# Designing a nanobody against TrmO

The target was the tRNA (N6-threonylcarbamoyladenosine(37)-N6)-methyltransferase TrmO from Aerophobetes bacterium.

Target sequence, possibly a single domain: MIHQFKPIGVVHCKLKKLEDVPFHWKVSEVEGKIEIFKEFKDGLKGIERFSHIAVIFIFHKSKGYQLVQTARDGNVRGVFATGSPLRPNPIGLSILKLLKVKDNILYVRWLDMVDGTPVLDIKPFHFSEIEKKFC

Starting nanobody, numbered sequentially along the chain: QVQLVESGGGLVQAGGTLKLSCAASGSISSFTSMAWYRQAPGKQRELVASIYSDDFTRYADSVKGRFTISKDNAENTLYLRMNSLKPEDTAVYYCKARTVSSWDFEDYWGQGTQVTVSS

Structure prediction before any mutation:
Amino acid sequence: MIHQFKPIGVVHCKLKKLEDVPFHWKVSEVEGKIEIFKEFKDGLKGIERFSHIAVIFIFHKSKGYQLVQTARDGNVRGVFATGSPLRPNPIGLSILKLLKVKDNILYVRWLDMVDGTPVLDIKPFHFSEIEKKFC
Amino acid sequence: QVQLVESGGGLVQAGGTLKLSCAASGSISSFTSMAWYRQAPGKQRELVASIYSDDFTRYADSVKGRFTISKDNAENTLYLRMNSLKPEDTAVYYCKARTVSSWDFEDYWGQGTQVTVSS
């Protein structure tokens, strides 16, 4: 069974080339915008109360996959123990800082993806709720 | 400042094909998106197709499967190939380009090109 997904939005930022993109949102100071397509705009109701969001996106320039890879630190790892785009389903997940919401546009920081990246979904993210669970 | 000039419009019979072009005065690789809009007499301007990266496009439901948006970064030109044209496709077609500045988008529009589809 194959399920088809459609993008709900797209990333807008100054990073045009993959080589210029930060390795991970944790090390990014890149600001930009996520456009949610107008037919999905009502899904943003209430999102402004969150300081951070989880963005699920497509590594749309990725082709193929490798189940076992040499990571950036030189260690050999399985792809699911990494964030590599060379995975069976080229789906990315990033935590971004939500700066403001204007109509169908989310203003964000910590972008780690190229301009034009398709967005599949957005979820709220709470660093403090995670900490409460582990304390 | 960016200038956009559309061409390729004209009169065509239903079922026919046209290819619209939009020449940009600067590098189109700098735009975060480009799009085609159309406006029929007495109606609001509507999105026809948009392109974000070379791989990512969107289409209005009314044109899916019939129209193809594309761009050529080397020629700084946006295209719209329109197949299986219908009288309902009659409109002025506008090219739009969008850049990302600090906190705002900047939008640029062409003057439009007329497409008329006769039955």

All structures and binding effects described here were computed, not measured.

## Variant 1

Replacing D with G at nanobody position 104, in CDR3, was predicted to be very harmful. D104 had only grazed target K33 and Y107, yet the variant could not be placed with confidence. Glycine may have loosened the loop that presented the neighbouring W103 and F105.

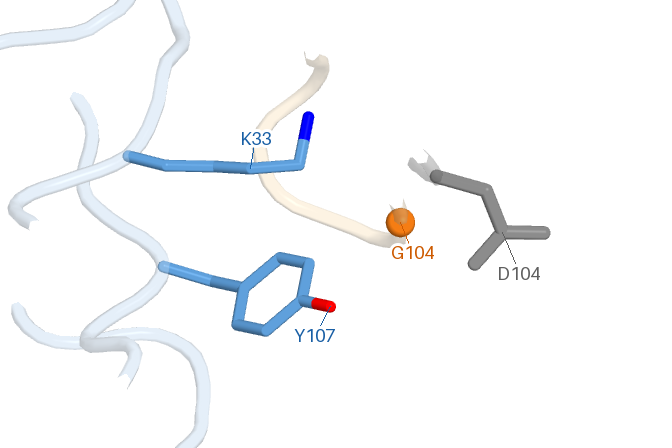
D to G at position 104, overlaid on the lead's pose near K33 and Y107, with the old side chain gray, the new orange and target residues blue. Dashes in these pictures mark polar contacts in a single prediction; the text goes by what most predictions agree on, which may be fewer bonds.

## Variant 2

Together, F to L at position 31 (CDR1) and Y to F at position 52 (CDR2) were predicted to be harmless but brought no gain, so neither was kept. L31 retained the backbone hydrogen bond to target K16, and F52 still lay against target V10, H12 and F37, suggesting that the tyrosine hydroxyl was dispensable. Nanobody S30 lost its bond to K16, and W103 its packing against target L99 and Y107.

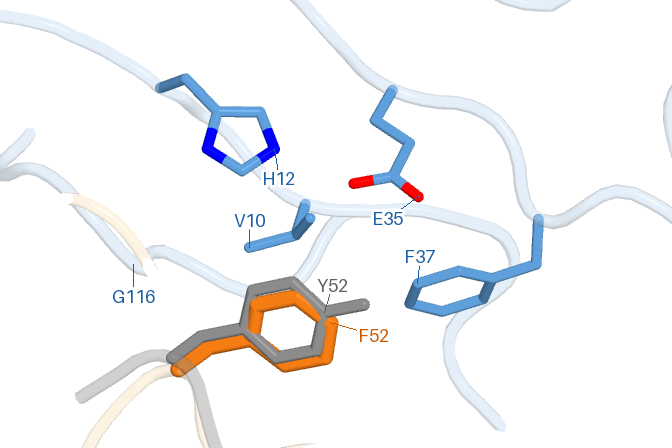
Y to F at position 52, beside target V10, H12 and F37.

## Variant 3

With S to D at position 102 and F to G at position 105, predicted binding was much weaker, and no reliable pose emerged. S102 had scarcely reached target K33, whereas F105 had rested against target H12, K33 and I105. Removing that ring was a plausible cause, although the replacements were not separated.

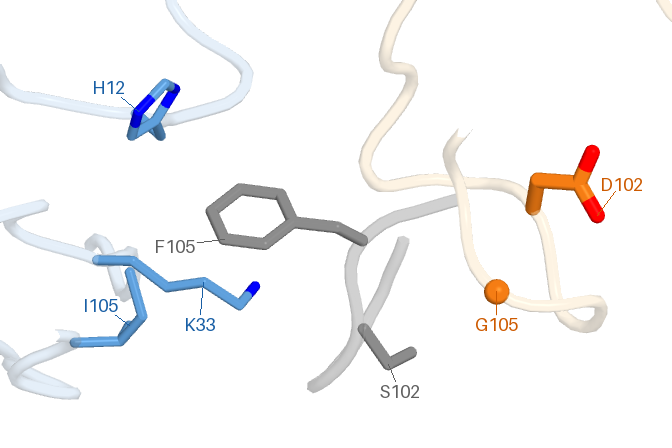
S to D at position 102 and F to G at position 105, overlaid on the lead's pose near target H12, K33 and I105.

## Variant 4

The pairing of F to N at position 56 and S to W at position 102 was predicted to be very harmful, leaving the binding mode uncertain. F56, in CDR2, had covered a nonpolar patch of target P7, V10, F37 and P118. Small, polar asparagine probably suited it poorly, though tryptophan could also have crowded CDR3.

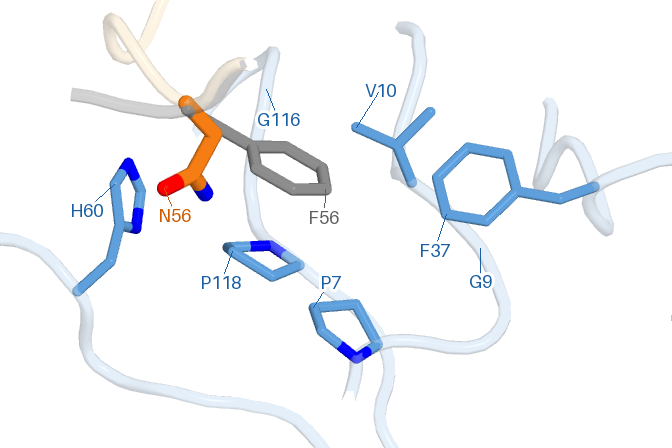
F to N at position 56, overlaid on the lead's pose near target P7, V10, F37 and P118.

## Variant 5

F to R at position 31 and Y to R at position 52 made predicted binding far weaker, with no dependable pose. R31 would have brought positive charge near target K16, and R52 would have put a charged group where a ring had met target V10, H12 and F37. Either could have been responsible.

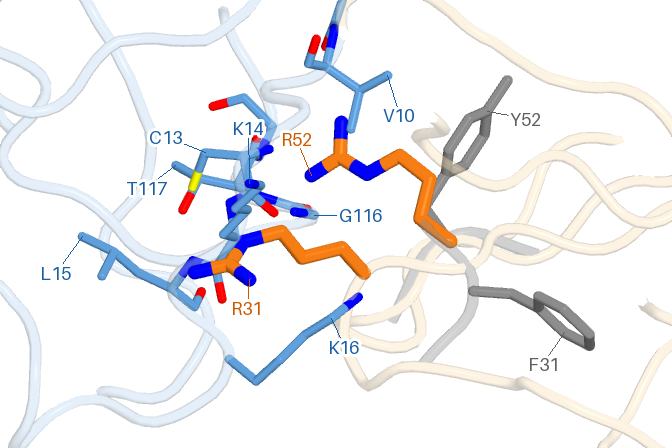
F to R at position 31 and Y to R at position 52, overlaid on the lead's pose near target V10 and K16.

## Variant 6

Changing S to H at position 30 left predicted binding about the same, and the current lead stayed. Both residues bonded to target K16 through their backbone, which probably explained why the side chain mattered little.

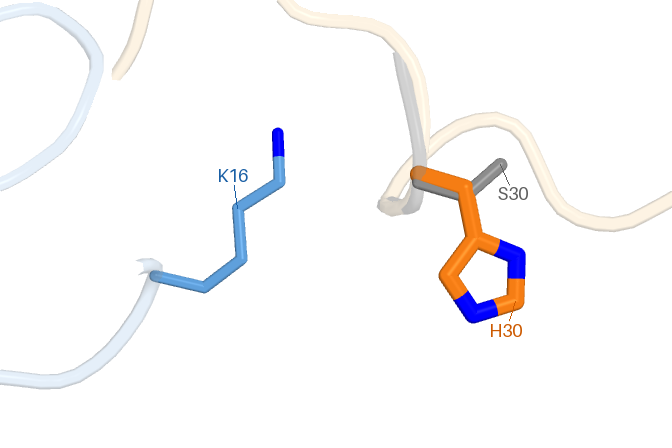
S to H at position 30, beside target K16.

## Variant 7

F to K at position 31, combined with R to K at position 58, was predicted to be very harmful. No convincing complex formed in the model. In the current lead, R58 of CDR2 lay against target F37 and made a salt bridge with target E39. Lysine preserved that charge, so suspicion fell more on a second positive residue at position 31, near target K16, without proof.

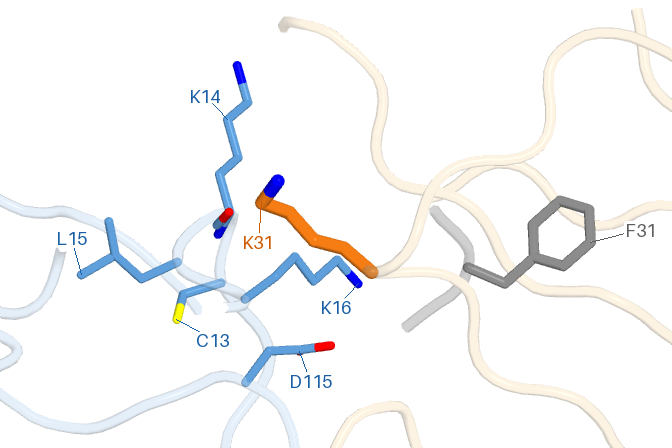
F to K at position 31, overlaid on the lead's pose near target K14, K16 and D115.

## Variant 8

Predicted binding was much weaker after R to W at position 58, and the pose became unreliable. Tryptophan offered a surface for target F37 but no charge for E39. The lost salt bridge, the added bulk or both probably accounted for the result.

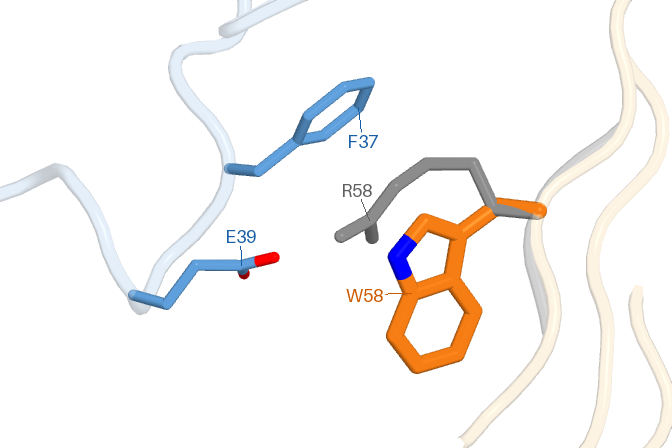
R to W at position 58, overlaid on the lead's pose near target F37 and E39.

## Variant 9

F to L at position 56 and F to L at position 105 were jointly predicted to be harmless, without displacing the current lead. L105 still met target H12, K33 and I105, while L56 retained only target V10. Nanobody W103 left target L99 and Y107, but nanobody S53 and D54 gained contacts with target D115 and H60, respectively, perhaps offsetting the losses.

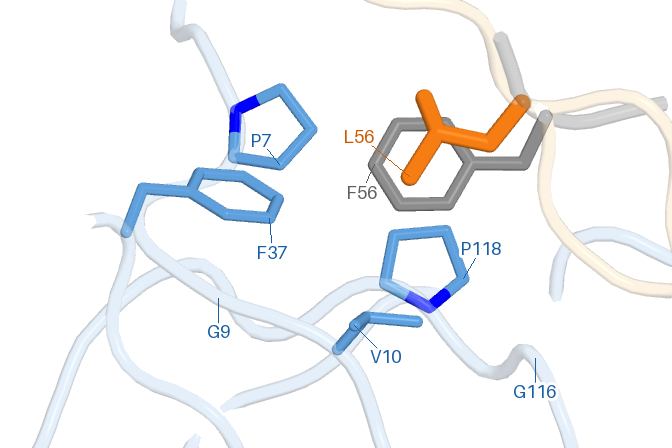
F to L at position 56, beside target P7, V10, F37 and P118.

## Variant 10

Replacing D with Q at position 54, in CDR2, was predicted to be helpful, and this variant became the current lead. D54 had made no lasting contact, whereas Q54 settled against target H60 and K61. The longer, neutral side chain apparently reached a surface that aspartate had left unused. The gain came even though nanobody W103 lost its packing against target L99 and Y107.

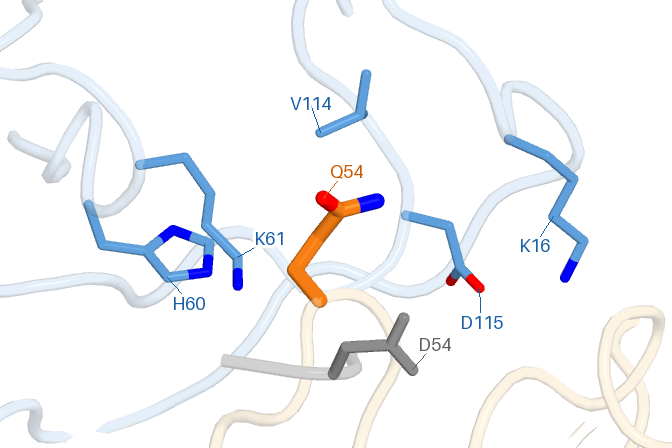
D to Q at position 54, beside target H60, K61 and V114.

## Variant 11

Q to D at position 54, together with R to L at position 58, gave far weaker predicted binding and no trustworthy pose. Restoring aspartate made this simply the starting nanobody with L58, so leucine was the likely reason the pose was lost. Like tryptophan, it could not form a salt bridge with target E39.

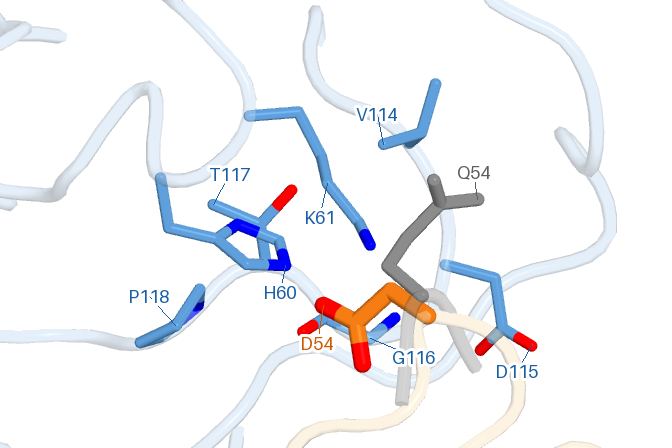
Q to D at position 54, overlaid on the lead's pose near target H60, K61 and V114.

## Variant 12

With Y to F at position 52 and V to I at position 100, predicted binding was stronger, and both joined Q54 in the current lead. F52 kept target V10, H12 and F37. In CDR3, V100 had touched target H12, and the longer I100 reached C13 as well.

Nanobody S53 gained a hydrogen bond to target K16 as S30 lost one. W103 took over from S101 in bonding through its backbone to target K33, and also leaned on target K100. Extra nonpolar contact may have helped, but neither replacement was tested alone.

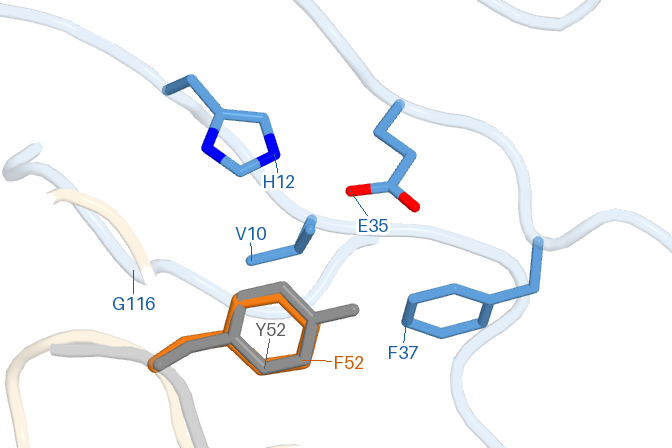
Y to F at position 52, beside target V10, H12 and F37.

## Variant 13

The combination of F to L at position 56 and R to F at position 98 was predicted to be very harmful, and its pose was unresolved. R98, in CDR3, had only brushed target E35. Since L56 had been tolerated in variant 9, losing a charge near E35 or disturbing the loop seemed likelier, though the surrounding sequence differed.

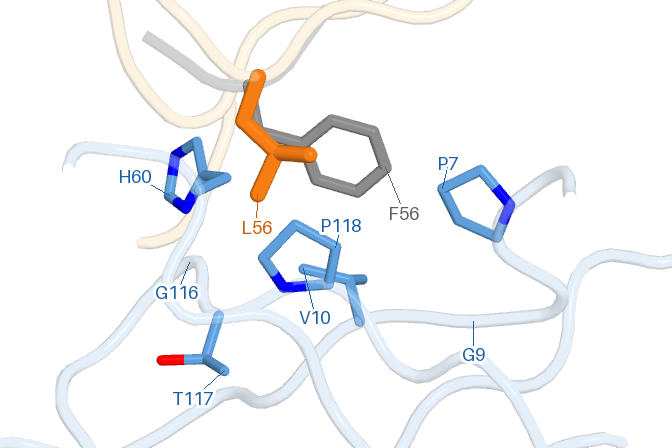
F to L at position 56, overlaid on the lead's pose near target P7, V10 and P118.

## Variant 14

S to W at position 101 and F to R at position 105 left predicted binding much weaker, without a credible pose. S101 had made only marginal contact with target K33, and tryptophan added considerable bulk. R105 would have placed positive charge beside that same lysine, where a ring had met target H12 and I105. Their effects could not be separated.

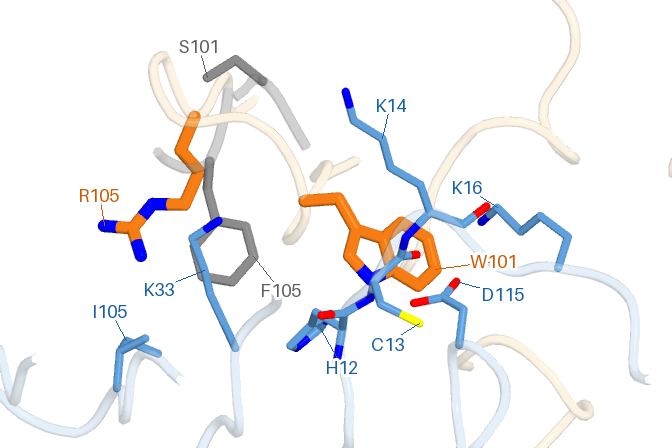
S to W at position 101 and F to R at position 105, overlaid on the lead's pose near target H12, K33 and I105.

## Variant 15

Although conservative, F to Y at position 56 and R to K at position 58 were predicted to be harmful. Y56 kept the same target partners, and K58 still met target F37 and E39. Nanobody D55 lost a salt bridge to target K61, but the contacts at the replaced positions did not explain the decline.

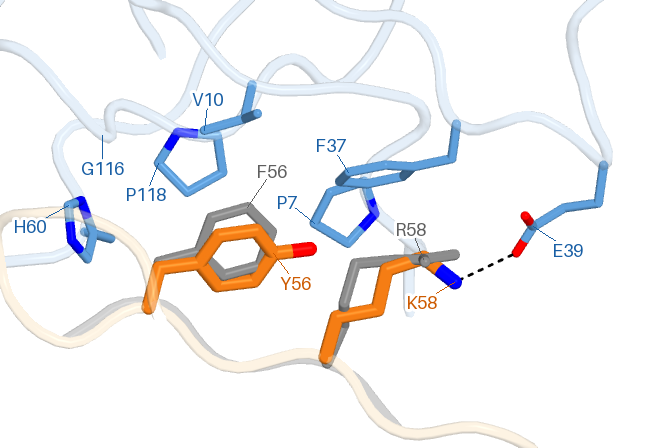
F to Y at position 56 and R to K at position 58, beside target V10, F37, E39 and P118.

## Variant 16

Predicted binding was weaker with F to H at position 52 and W to V at position 103. H52 held target V10 but lost H12 and F37. W103 had spread across target L99, K100 and Y107 and bonded to K33, whereas V103 only skimmed K33 and Y107. The salt bridge from nanobody D55 to target K61 also disappeared. Both smaller side chains covered less surface, so each may have contributed.

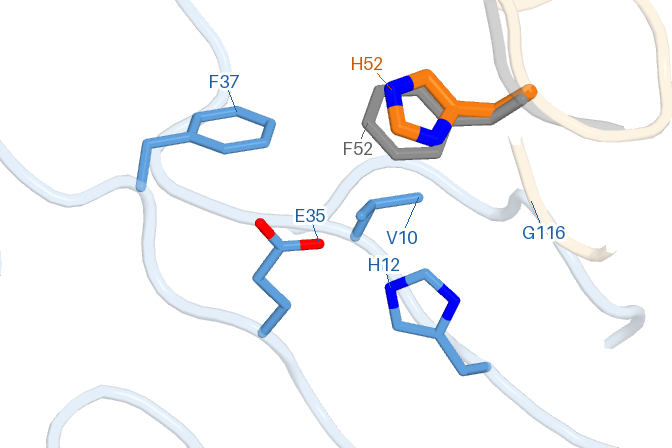
F to H at position 52, beside target V10, H12 and F37.

## Variant 17

On its own, F to T at position 105 was predicted to be very harmful. T105 lost target H12 and K33 and hardly reached I105. Nanobody I100 gained contacts with target K33, E35 and I105, while CDR1 lost its hydrogen bonds to target H12, K16 and D115. Unlike leucine, threonine seemed too small and polar to hold the interface in place.

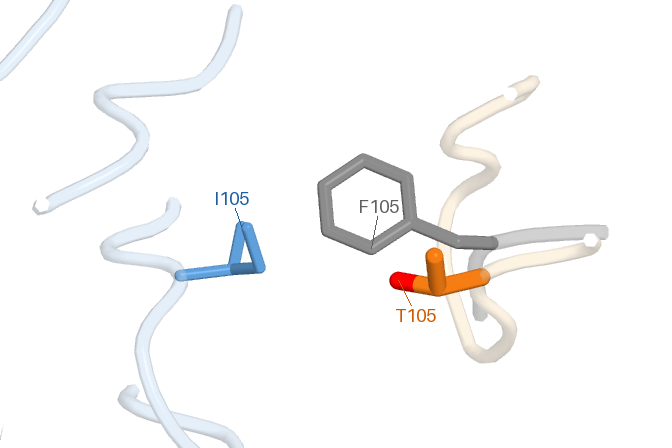
F to T at position 105 near target I105, with the lead overlaid on the variant's pose.

## What the predictions favored

The best design was variant 12, carrying Y to F at position 52, D to Q at position 54 and V to I at position 100. Its predicted binding was far stronger than that of the starting nanobody, and its interface was modelled with confidence.

Final sequence: QVQLVESGGGLVQAGGTLKLSCAASGSISSFTSMAWYRQAPGKQRELVASIFSQDFTRYADSVKGRFTISKDNAENTLYLRMNSLKPEDTAVYYCKARTISSWDFEDYWGQGTQVTVSS

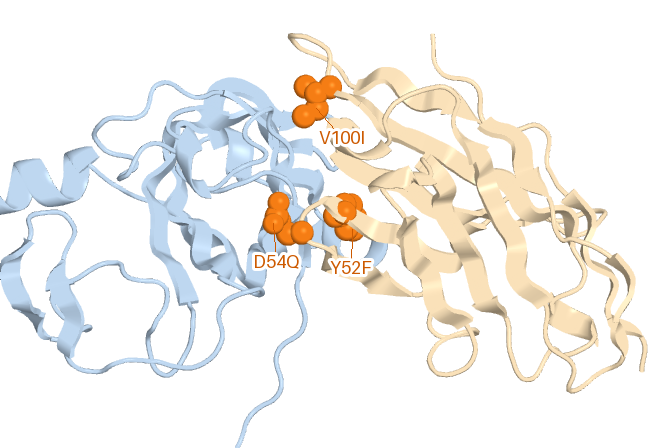
The final complex, with the target pale blue, the nanobody pale orange and side chains differing from the start as orange spheres.

The predictions favored nonpolar side chains around target V10, H12 and F37, supplied by nanobody F52, F56 and I100. Position 105 needed a sizeable hydrophobic residue against target H12, K33 and I105, while W103 covered target L99, K100 and Y107. Leucine was tolerated at positions 56 and 105 together, without benefit.

Polar contacts completed the modelled interface. Arginine was preferred at position 58, opposite target E39, and glutamine at position 54, against target H60, K61 and V114. Nanobody D55 paired with target K61, while the F31 backbone, T32 and S53 supplied hydrogen bonds around target H12, K16 and D115.

The clearest things to avoid were glycine at position 104, a small polar residue at 105 and an uncharged residue at 58. On the less certain evidence of paired replacements, the predictions also disfavored positive charge at 31 or 105, polar or charged residues at 52 or 56, a small side chain at 103, and bulky aromatics at 98, 101 or 102.